# Side-chain preferences of a minibinder against an Orc1-like AAA ATPase domain

The binder covers two patches on its target, an Orc1-like AAA ATPase domain-containing protein from Clupeocephala. One is an exposed strand edge with its neighboring loops, and the other is a helical surface of mixed nonpolar and charged residues.

Target sequence: MSSSGFGSSSSLLQGRSFYCREWALDKLRRCLDSRSVPGQPAGLLVMGGPGAGKTALCTEVVWPTSKAGLAVGLAPRCLASHFCQREDQRSTVLWRFVLGLVEQLRASPLLSPGYEEILNSPSVSASLEPLTCQRDPDDTFKRAVLGPLLDLPPPTQTLMVLVDSLDVGYGAGEGNGNSGSIAQLLAANQHLLPSWLLLVCSVRRHNKAVSKMFSGKKKE

Starting 64-residue minibinder: MLLLDLDADGGDEAVRPYSPPPTPRQAASAARLRELLRLAFKSGDDVAFERYARQFKEVPRARR

Predicted structure:
């Protein structure tokens, strides 16, 4: 019982293989805590094969129901979350993702009131108009997410944005030929994120098209 | 990017680098560009903001 010992284990959960997500929650928290260390990567890819529990883990991070999930304290550090679903093509549409992300950031007490005040400026407000965002969601992301997050004073704790099933809808027909995918937007902007923010994404192990977007930076 | 591998058994290899870490020069360059982008945003200089945002996106993997 003392092998892991640290409030993350409980007598009810001594069968650790039954609750293997406890170890994943702790690893994610450690990645989040170390994000502000100079040189640390801006993102964390959560990968696994079919049935590995990627979505269950992400759900437990955002809406914990277990003792371990509540104790790890990740939910209060999540600024926004987005779950891509094959059954809901709207969940894979880039401009909807961007507007939904902004609304979650606006509602977050962790960024209040500074973020909401920035959104009220004319150029940012204009970029948030649905038709404007539909035409150029990358521009709306830069003006309403990236710029403001860089301009805000850093929070005392490292925070995260979580996107589950990032590979769902890559190459899908929704918004065909328009501004690309959620995965492409995040991969292209990952290095612009402030040092206090960790991007957490889950991806199926076998979907190399999306995971490669985050792997190939060696060329320089 | 780090990788959290859910198919692992929770050992030390469950979290590992997915992409090479930036060199100190790359990290310093990225930090400087983020600061320039922040200042352009704060000052309302849309031209500089767009220029830095485009330049920043290409630094990690500028075709070369």
């Amino acid at each position: 019982m003392s092998s892991s010992g640290f409030g993350s284990s409980s007598s009810l959960l001594q069968g650790r293989s039954f609750y293997c997500r406890e170890w994943a929650l702790d690893k994610l928290r450690r990645c989040l805590d170390s994000r502000s260390v100079p040189g640390q990567p801006a993102g964390l890819l959560v990968m696994g094969g079919p049935g590995a529990g990627k979505t269950a883990l992400c759900t437990e991070v955002v809406w914990p129901t277990s003792k371990a999930g509540l104790a790890v304290g990740l939910a209060p550090r999540c600024l926004a979350s987005h779950f891509c679903q094959r059954e809901d093509q709207r969940s894979t549409v880039l401009w909807r993702f961007v507007l939904g992300l902004v609304e979650q950031l606006r509602a977050s007490p962790l960024l209040s009131p500074g973020y909401e005040e920035i959104l009220n400026s004319p150029s940012v407000s204009a970029s948030l108009e649905p038709l404007t965002c539909q035409r150029d969601p990358d521009d709306t992301f830069k003006r309403a997410v990236l710029g403001p997050l860089l301009d805000l004073p850093p929070p005392t704790q490292t925070l995260m944005v979580l996107v589950d099933s990032l590979d769902v809808g890559y190459g899908a027909g929704e918004g065909n030929g328009n501004s690309g995918s959620i995965a492409q937007l995040l991969a292209a902007n990952q290095h612009l994120l402030p040092s206090w923010l960790l991007l957490v994404c889950s991806v199926r192990r076998h979907n190399k098209a999306v995971s490669k977007m985050f792997s190939g930076k060696k060329k320089e | 990017m780090l990788l959290l591998d859910l198919d692992a058994d929770g050992g030390d290899e469950a979290v590992r680098p997915y992409s090479p870490p930036p060199t100190p020069r790359q990290a310093a360059s990225a930090a400087r560009l983020r600061e320039l982008l922040r200042l352009a945003f704060k000052s309302g200089d849309d031209v500089a903001f767009e220029r830095y945002a485009r330049q920043f996106k290409e630094v990690p993997r500028a075709r070369r």

Binder L2, L4 and L6 form backbone hydrogen bonds along target G43 to M47, while two binder helices lie across the surface around target R143, G147 and L192. All structures and binding outcomes described here are computational estimates, and none has been measured. Each candidate mutates the current lead, the best-ranked binder so far, and is compared with it.

## The helical surface

F41A is predicted to destabilize the complex. In the first helix, binder F41 rests against target I118, V124, G147, P148 and D151, whereas alanine reaches only G147. The loss of nonpolar packing is the likely cause, and the starting design remains the current lead.

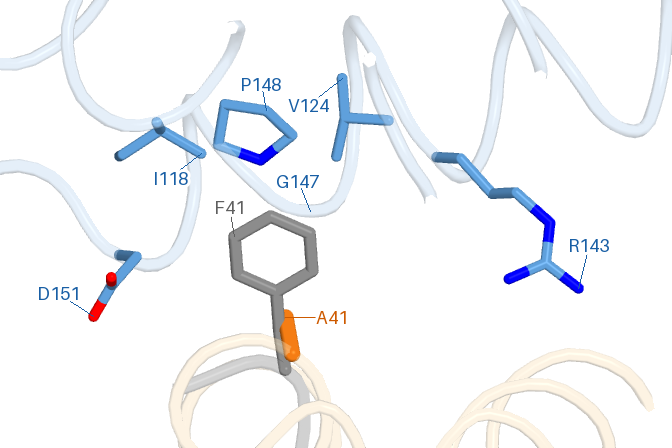
Binder F41A, with the old side chain in gray, the new one in orange, and target I118, V124, R143, G147, P148 and D151 in blue. Throughout, dashed lines are the polar contacts of just the one model drawn; a bond that most other predictions lack is treated as absent in the text.

A53F ranks better and becomes the current lead. In the second helix, binder A53 touches only target K142, while phenylalanine also reaches L146 and L192. The ring probably covers nonpolar surface that a methyl group leaves open.

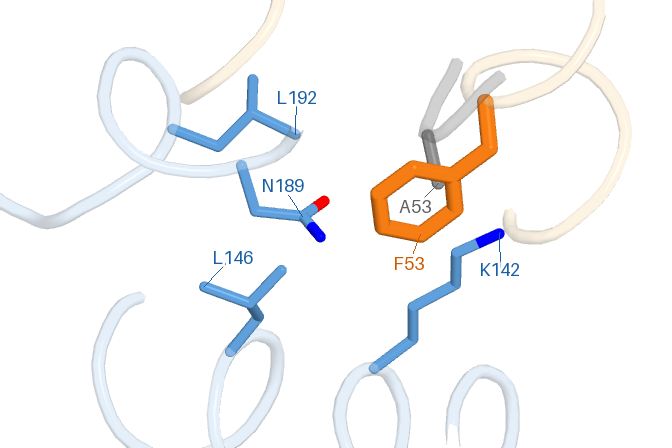
Binder A53F with target K142, L146, N189 and L192.

## The strand edge and neighboring loops

The calculation disfavors D7R/S19Y. Binder loop residue D7 forms a salt bridge with target R205 and a hydrogen bond to the G49 backbone. Arginine loses both and places a positive charge beside R205. Binder Y19 keeps the contact with target S215 and adds F214 and the S211 backbone, two contacts that binder Y18 loses. Charge repulsion is plausible, but the effects of the two mutations cannot be separated. Neither is kept.

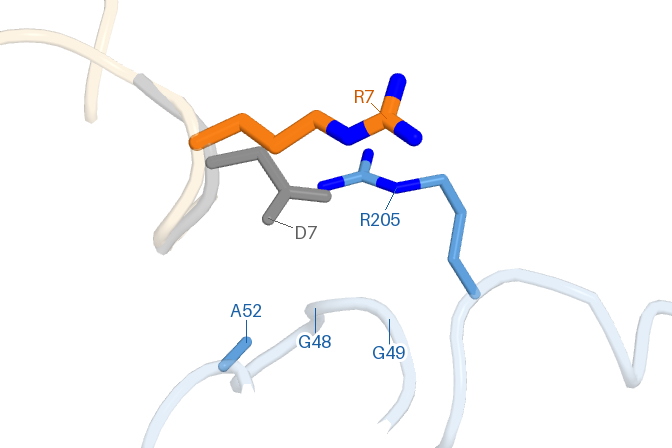
Binder D7R with target G48, G49, A52 and R205.

D5S gives a predicted loss and is set aside. In the binder's first strand, D5 also pairs with target R205, whereas serine only grazes target W23 and M47. A short, neutral side chain apparently cannot replace that salt bridge.

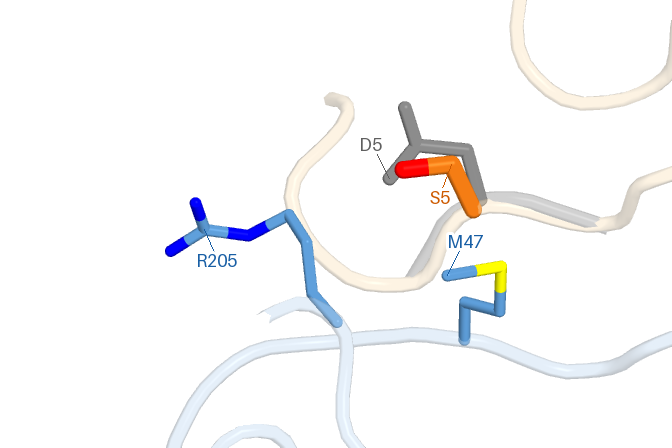
Binder D5S with target M47 and R205.

D7Y ranks worse than the current lead. Tyrosine retains the hydrogen bond to target G49 and lies against G48, G49, A52 and R205, but the salt bridge is gone. Negative charge seems to matter more here than broader packing.

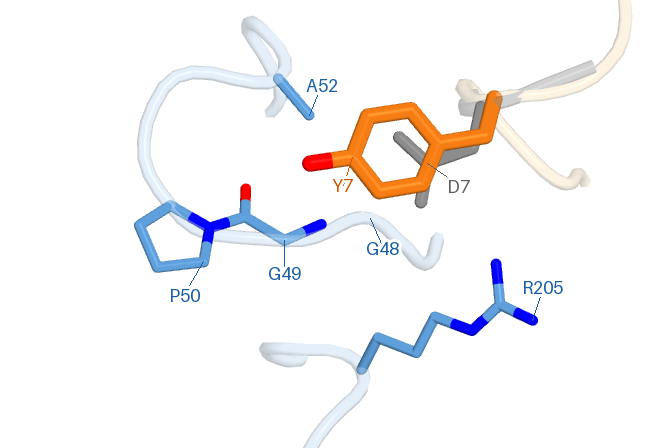
Binder D7Y with target G48, G49, P50, A52 and R205.

## The binder helices and their connecting loop

G44P is predicted to stabilize the complex and joins A53F in the current lead. Neither residue at this loop position makes lasting contact with the target. Nearby, binder L37 gains target L146 while losing L192, and binder D46 and F49 gain target P122 and S123, respectively. Proline restricts the backbone and may change how the helices sit, although no direct contact explains the result.

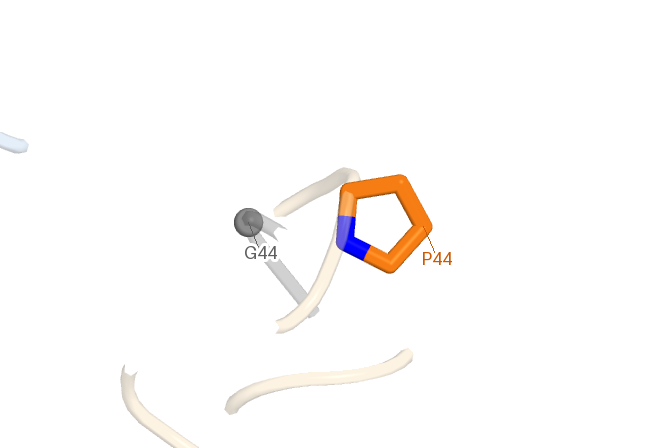
Binder G44P, with the old binder superimposed on the new pose and no target residue near enough to draw.

F49Y produces a large predicted loss. Binder F49 contacts target S123, whereas tyrosine lies against R143, and binder E50 loses its hydrogen bond to target S123. The added hydroxyl may be difficult to accommodate without disturbing the second helix, and F49 stays.

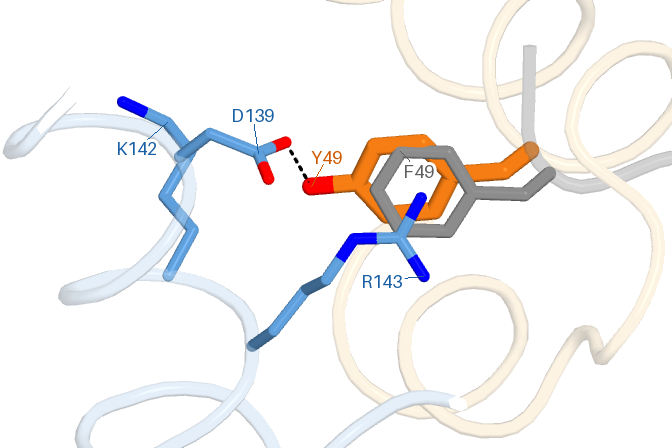
Binder F49Y with target D139, K142 and R143, the old binder overlaid on the new pose.

K42S/D46P leaves the ranking essentially unchanged and is not adopted. Serine removes the salt bridge from binder K42 to target D151, while proline preserves the contact of binder D46 with target P122. The bridge may be dispensable, unless the two mutations offset each other.

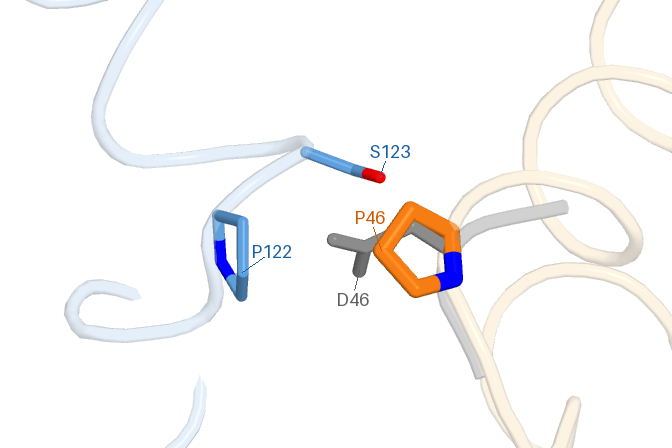
Binder D46P with target P122 and S123.

L33Y is strongly disfavored by the calculation. Both leucine and tyrosine contact target L192 from the first helix, so the contacts do not explain the loss. The current lead keeps its smaller, aliphatic side chain.

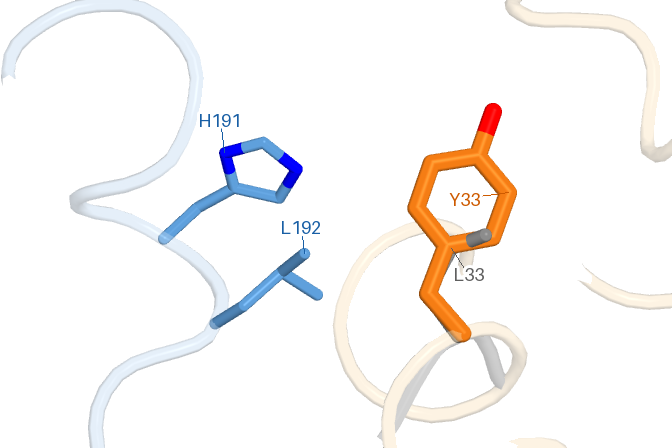
Binder L33Y with target H191 and L192.

F41Q/E50T ranks far worse and is discarded. Glutamine hydrogen-bonds to the backbone of target R143 but gives up the ring's packing against I118, V124 and R143. Threonine loses both the hydrogen bond to target S123 and the salt bridge to R143 that binder E50 provides. Either mutation, or both, could be responsible.

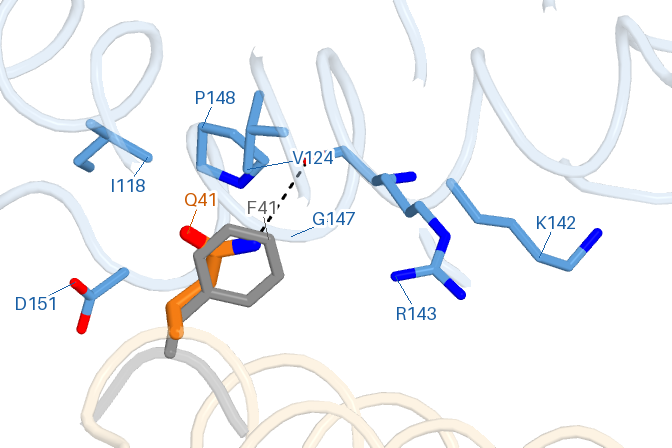
Binder F41Q with target I118, V124, K142, R143, G147, P148 and D151.

F53Q is predicted to destabilize the complex. In the current lead, binder F53 now rests on target K142 and R143, while glutamine only brushes D138 and K142. Lysine and arginine have hydrocarbon stems beneath their charged tips, which probably suit a ring better than an amide.

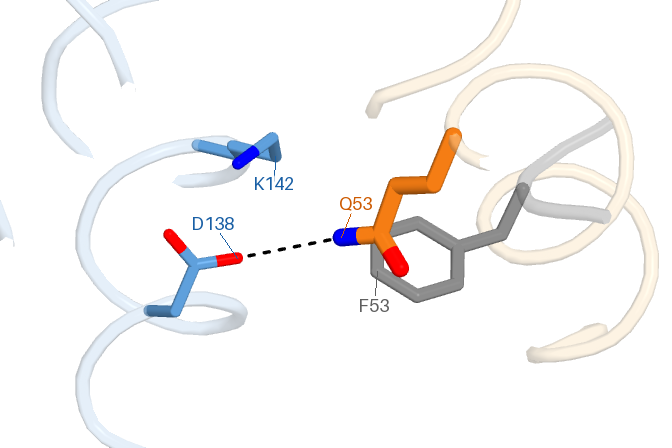
Binder F53Q with target D138 and K142, the old binder superimposed on the new pose.

The candidate carrying F49W ranks worse. Like tyrosine, tryptophan exchanges target S123 for R143, and the hydrogen bond from binder E50 to target S123 again disappears. Together, the two substitutions suggest that this site accommodates phenylalanine better than a larger aromatic bearing a polar group.

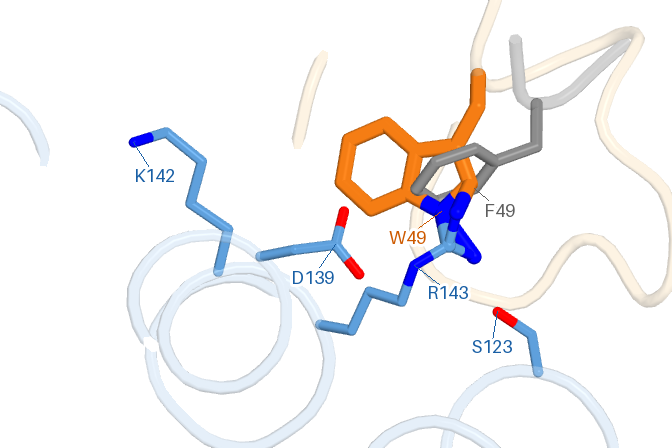
Binder F49W with target S123, D139, K142 and R143, the old binder overlaid on the new pose.

## The N-terminal strand

L2K is about neutral in the calculation and is not carried forward. Lysine loses leucine's contact with target C31, keeps P41 and adds a hydrogen bond to Q40. Backbone pairing with target G43 and L45 persists, which may explain the tolerance.

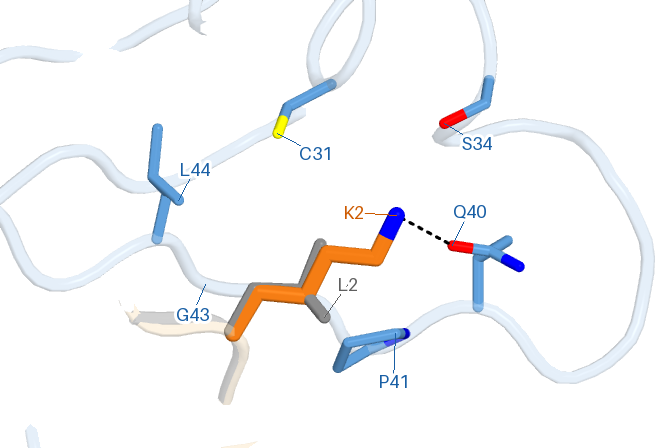
Binder L2K with target C31, S34, Q40, P41, G43 and L44.

## The surface around target K142

F53A brings a large predicted loss. Alanine gives up the ring's contacts with target K142 and R143 and makes no stable ones of its own. Binder D46 and F49 also lose their packing against target P122 and S123. F53, which is retained, thus appears to help seat the second helix.

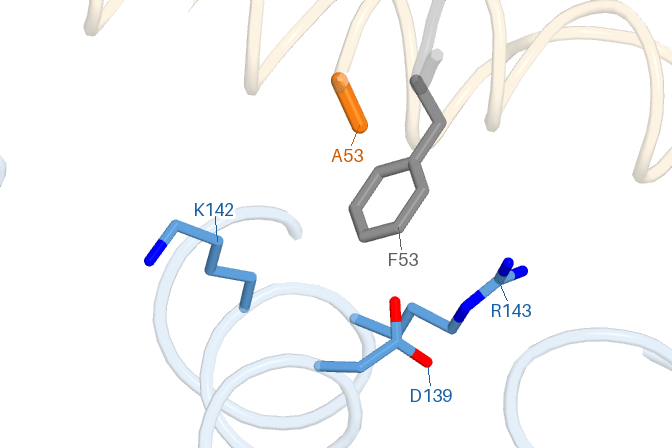
Binder F53A with target D139, K142 and R143.

F41A/P60W yields a predicted gain, and both mutations enter the current lead. Of the ring's contacts, binder A41 keeps only target G147 and P148. Binder P60 has no persistent partner, whereas tryptophan reaches target K142 and L192. Meanwhile, binder F49 picks up target V124 and R143, both former partners of binder F41. Because F41A alone is disfavored in the starting design, W60 plausibly contributes, but it is not tested alone, and A53F and G44P may have changed the cost of removing the ring.

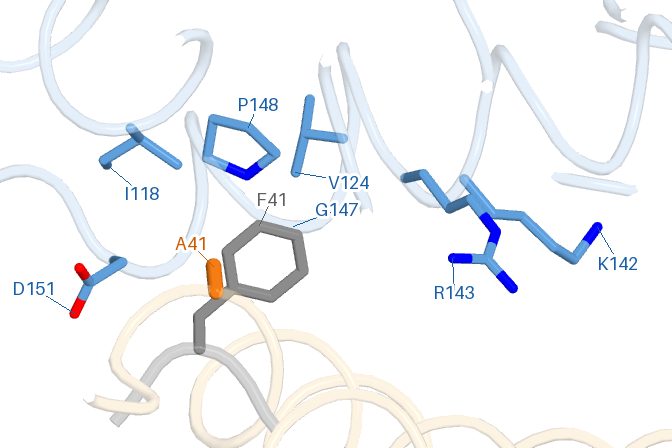
Binder F41A with target I118, V124, K142, R143, G147, P148 and D151.

## The loops at target G49 and R205

D7E ranks about level with the current lead, which keeps D7. Glutamate preserves the contact with target G48, the hydrogen bond to G49 and the salt bridge to R205. This position appears to depend more on charge than on exact length.

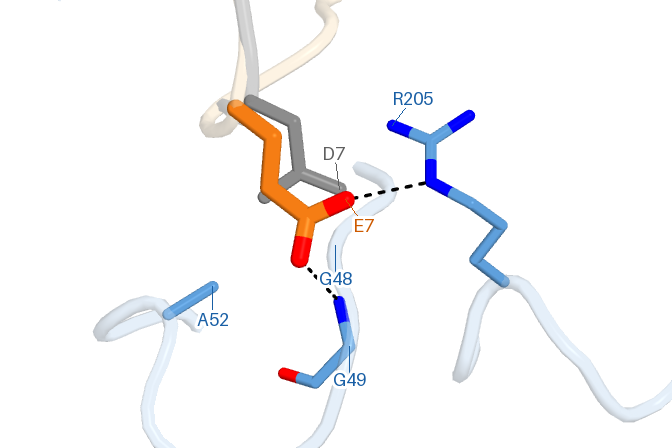
Binder D7E with target G48, G49, A52 and R205.

## The whole interface

The best design overall carries F41A/G44P/A53F/P60W. It ranks far better than the starting binder, and its interface is predicted with confidence.

Final sequence: MLLLDLDADGGDEAVRPYSPPPTPRQAASAARLRELLRLAAKSPDDVAFERYFRQFKEVWRARR

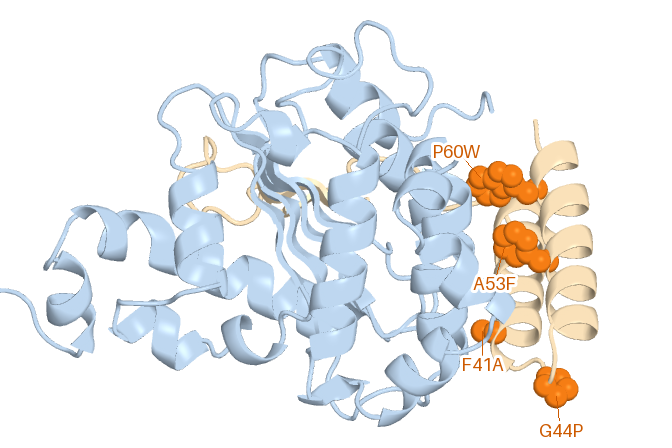
The final complex, with the target in pale blue, the binder in pale orange and the side chains that differ from the start as orange spheres.

At the strand edge, the modelled interface rests on backbone pairing by binder L2, L4 and L6, with binder Y18 covering target L45, M47 and F214. Of these binder positions, only 2 is varied, and it tolerates lysine. The predictions favor acidic side chains at binder positions 5 and 7, facing target R205, with either aspartate or glutamate at 7.

On the helical surface, they favor leucine at binder position 33, phenylalanine at 49 and 53, and proline at 44 in the connecting loop. Tryptophan at 60 is favored in combination with alanine at 41. Although target K142 and R143 are charged, the preferred design covers them largely with aromatic rings, while binder E50 supplies a salt bridge to target R143.

The predictions argue against removing the acids near target R205, replacing binder F53 with a small or polar residue, and enlarging binder L33 to tyrosine or F49 to tyrosine or tryptophan. They also disfavor giving up binder F41 in the candidates that add no aromatic residue elsewhere on this surface.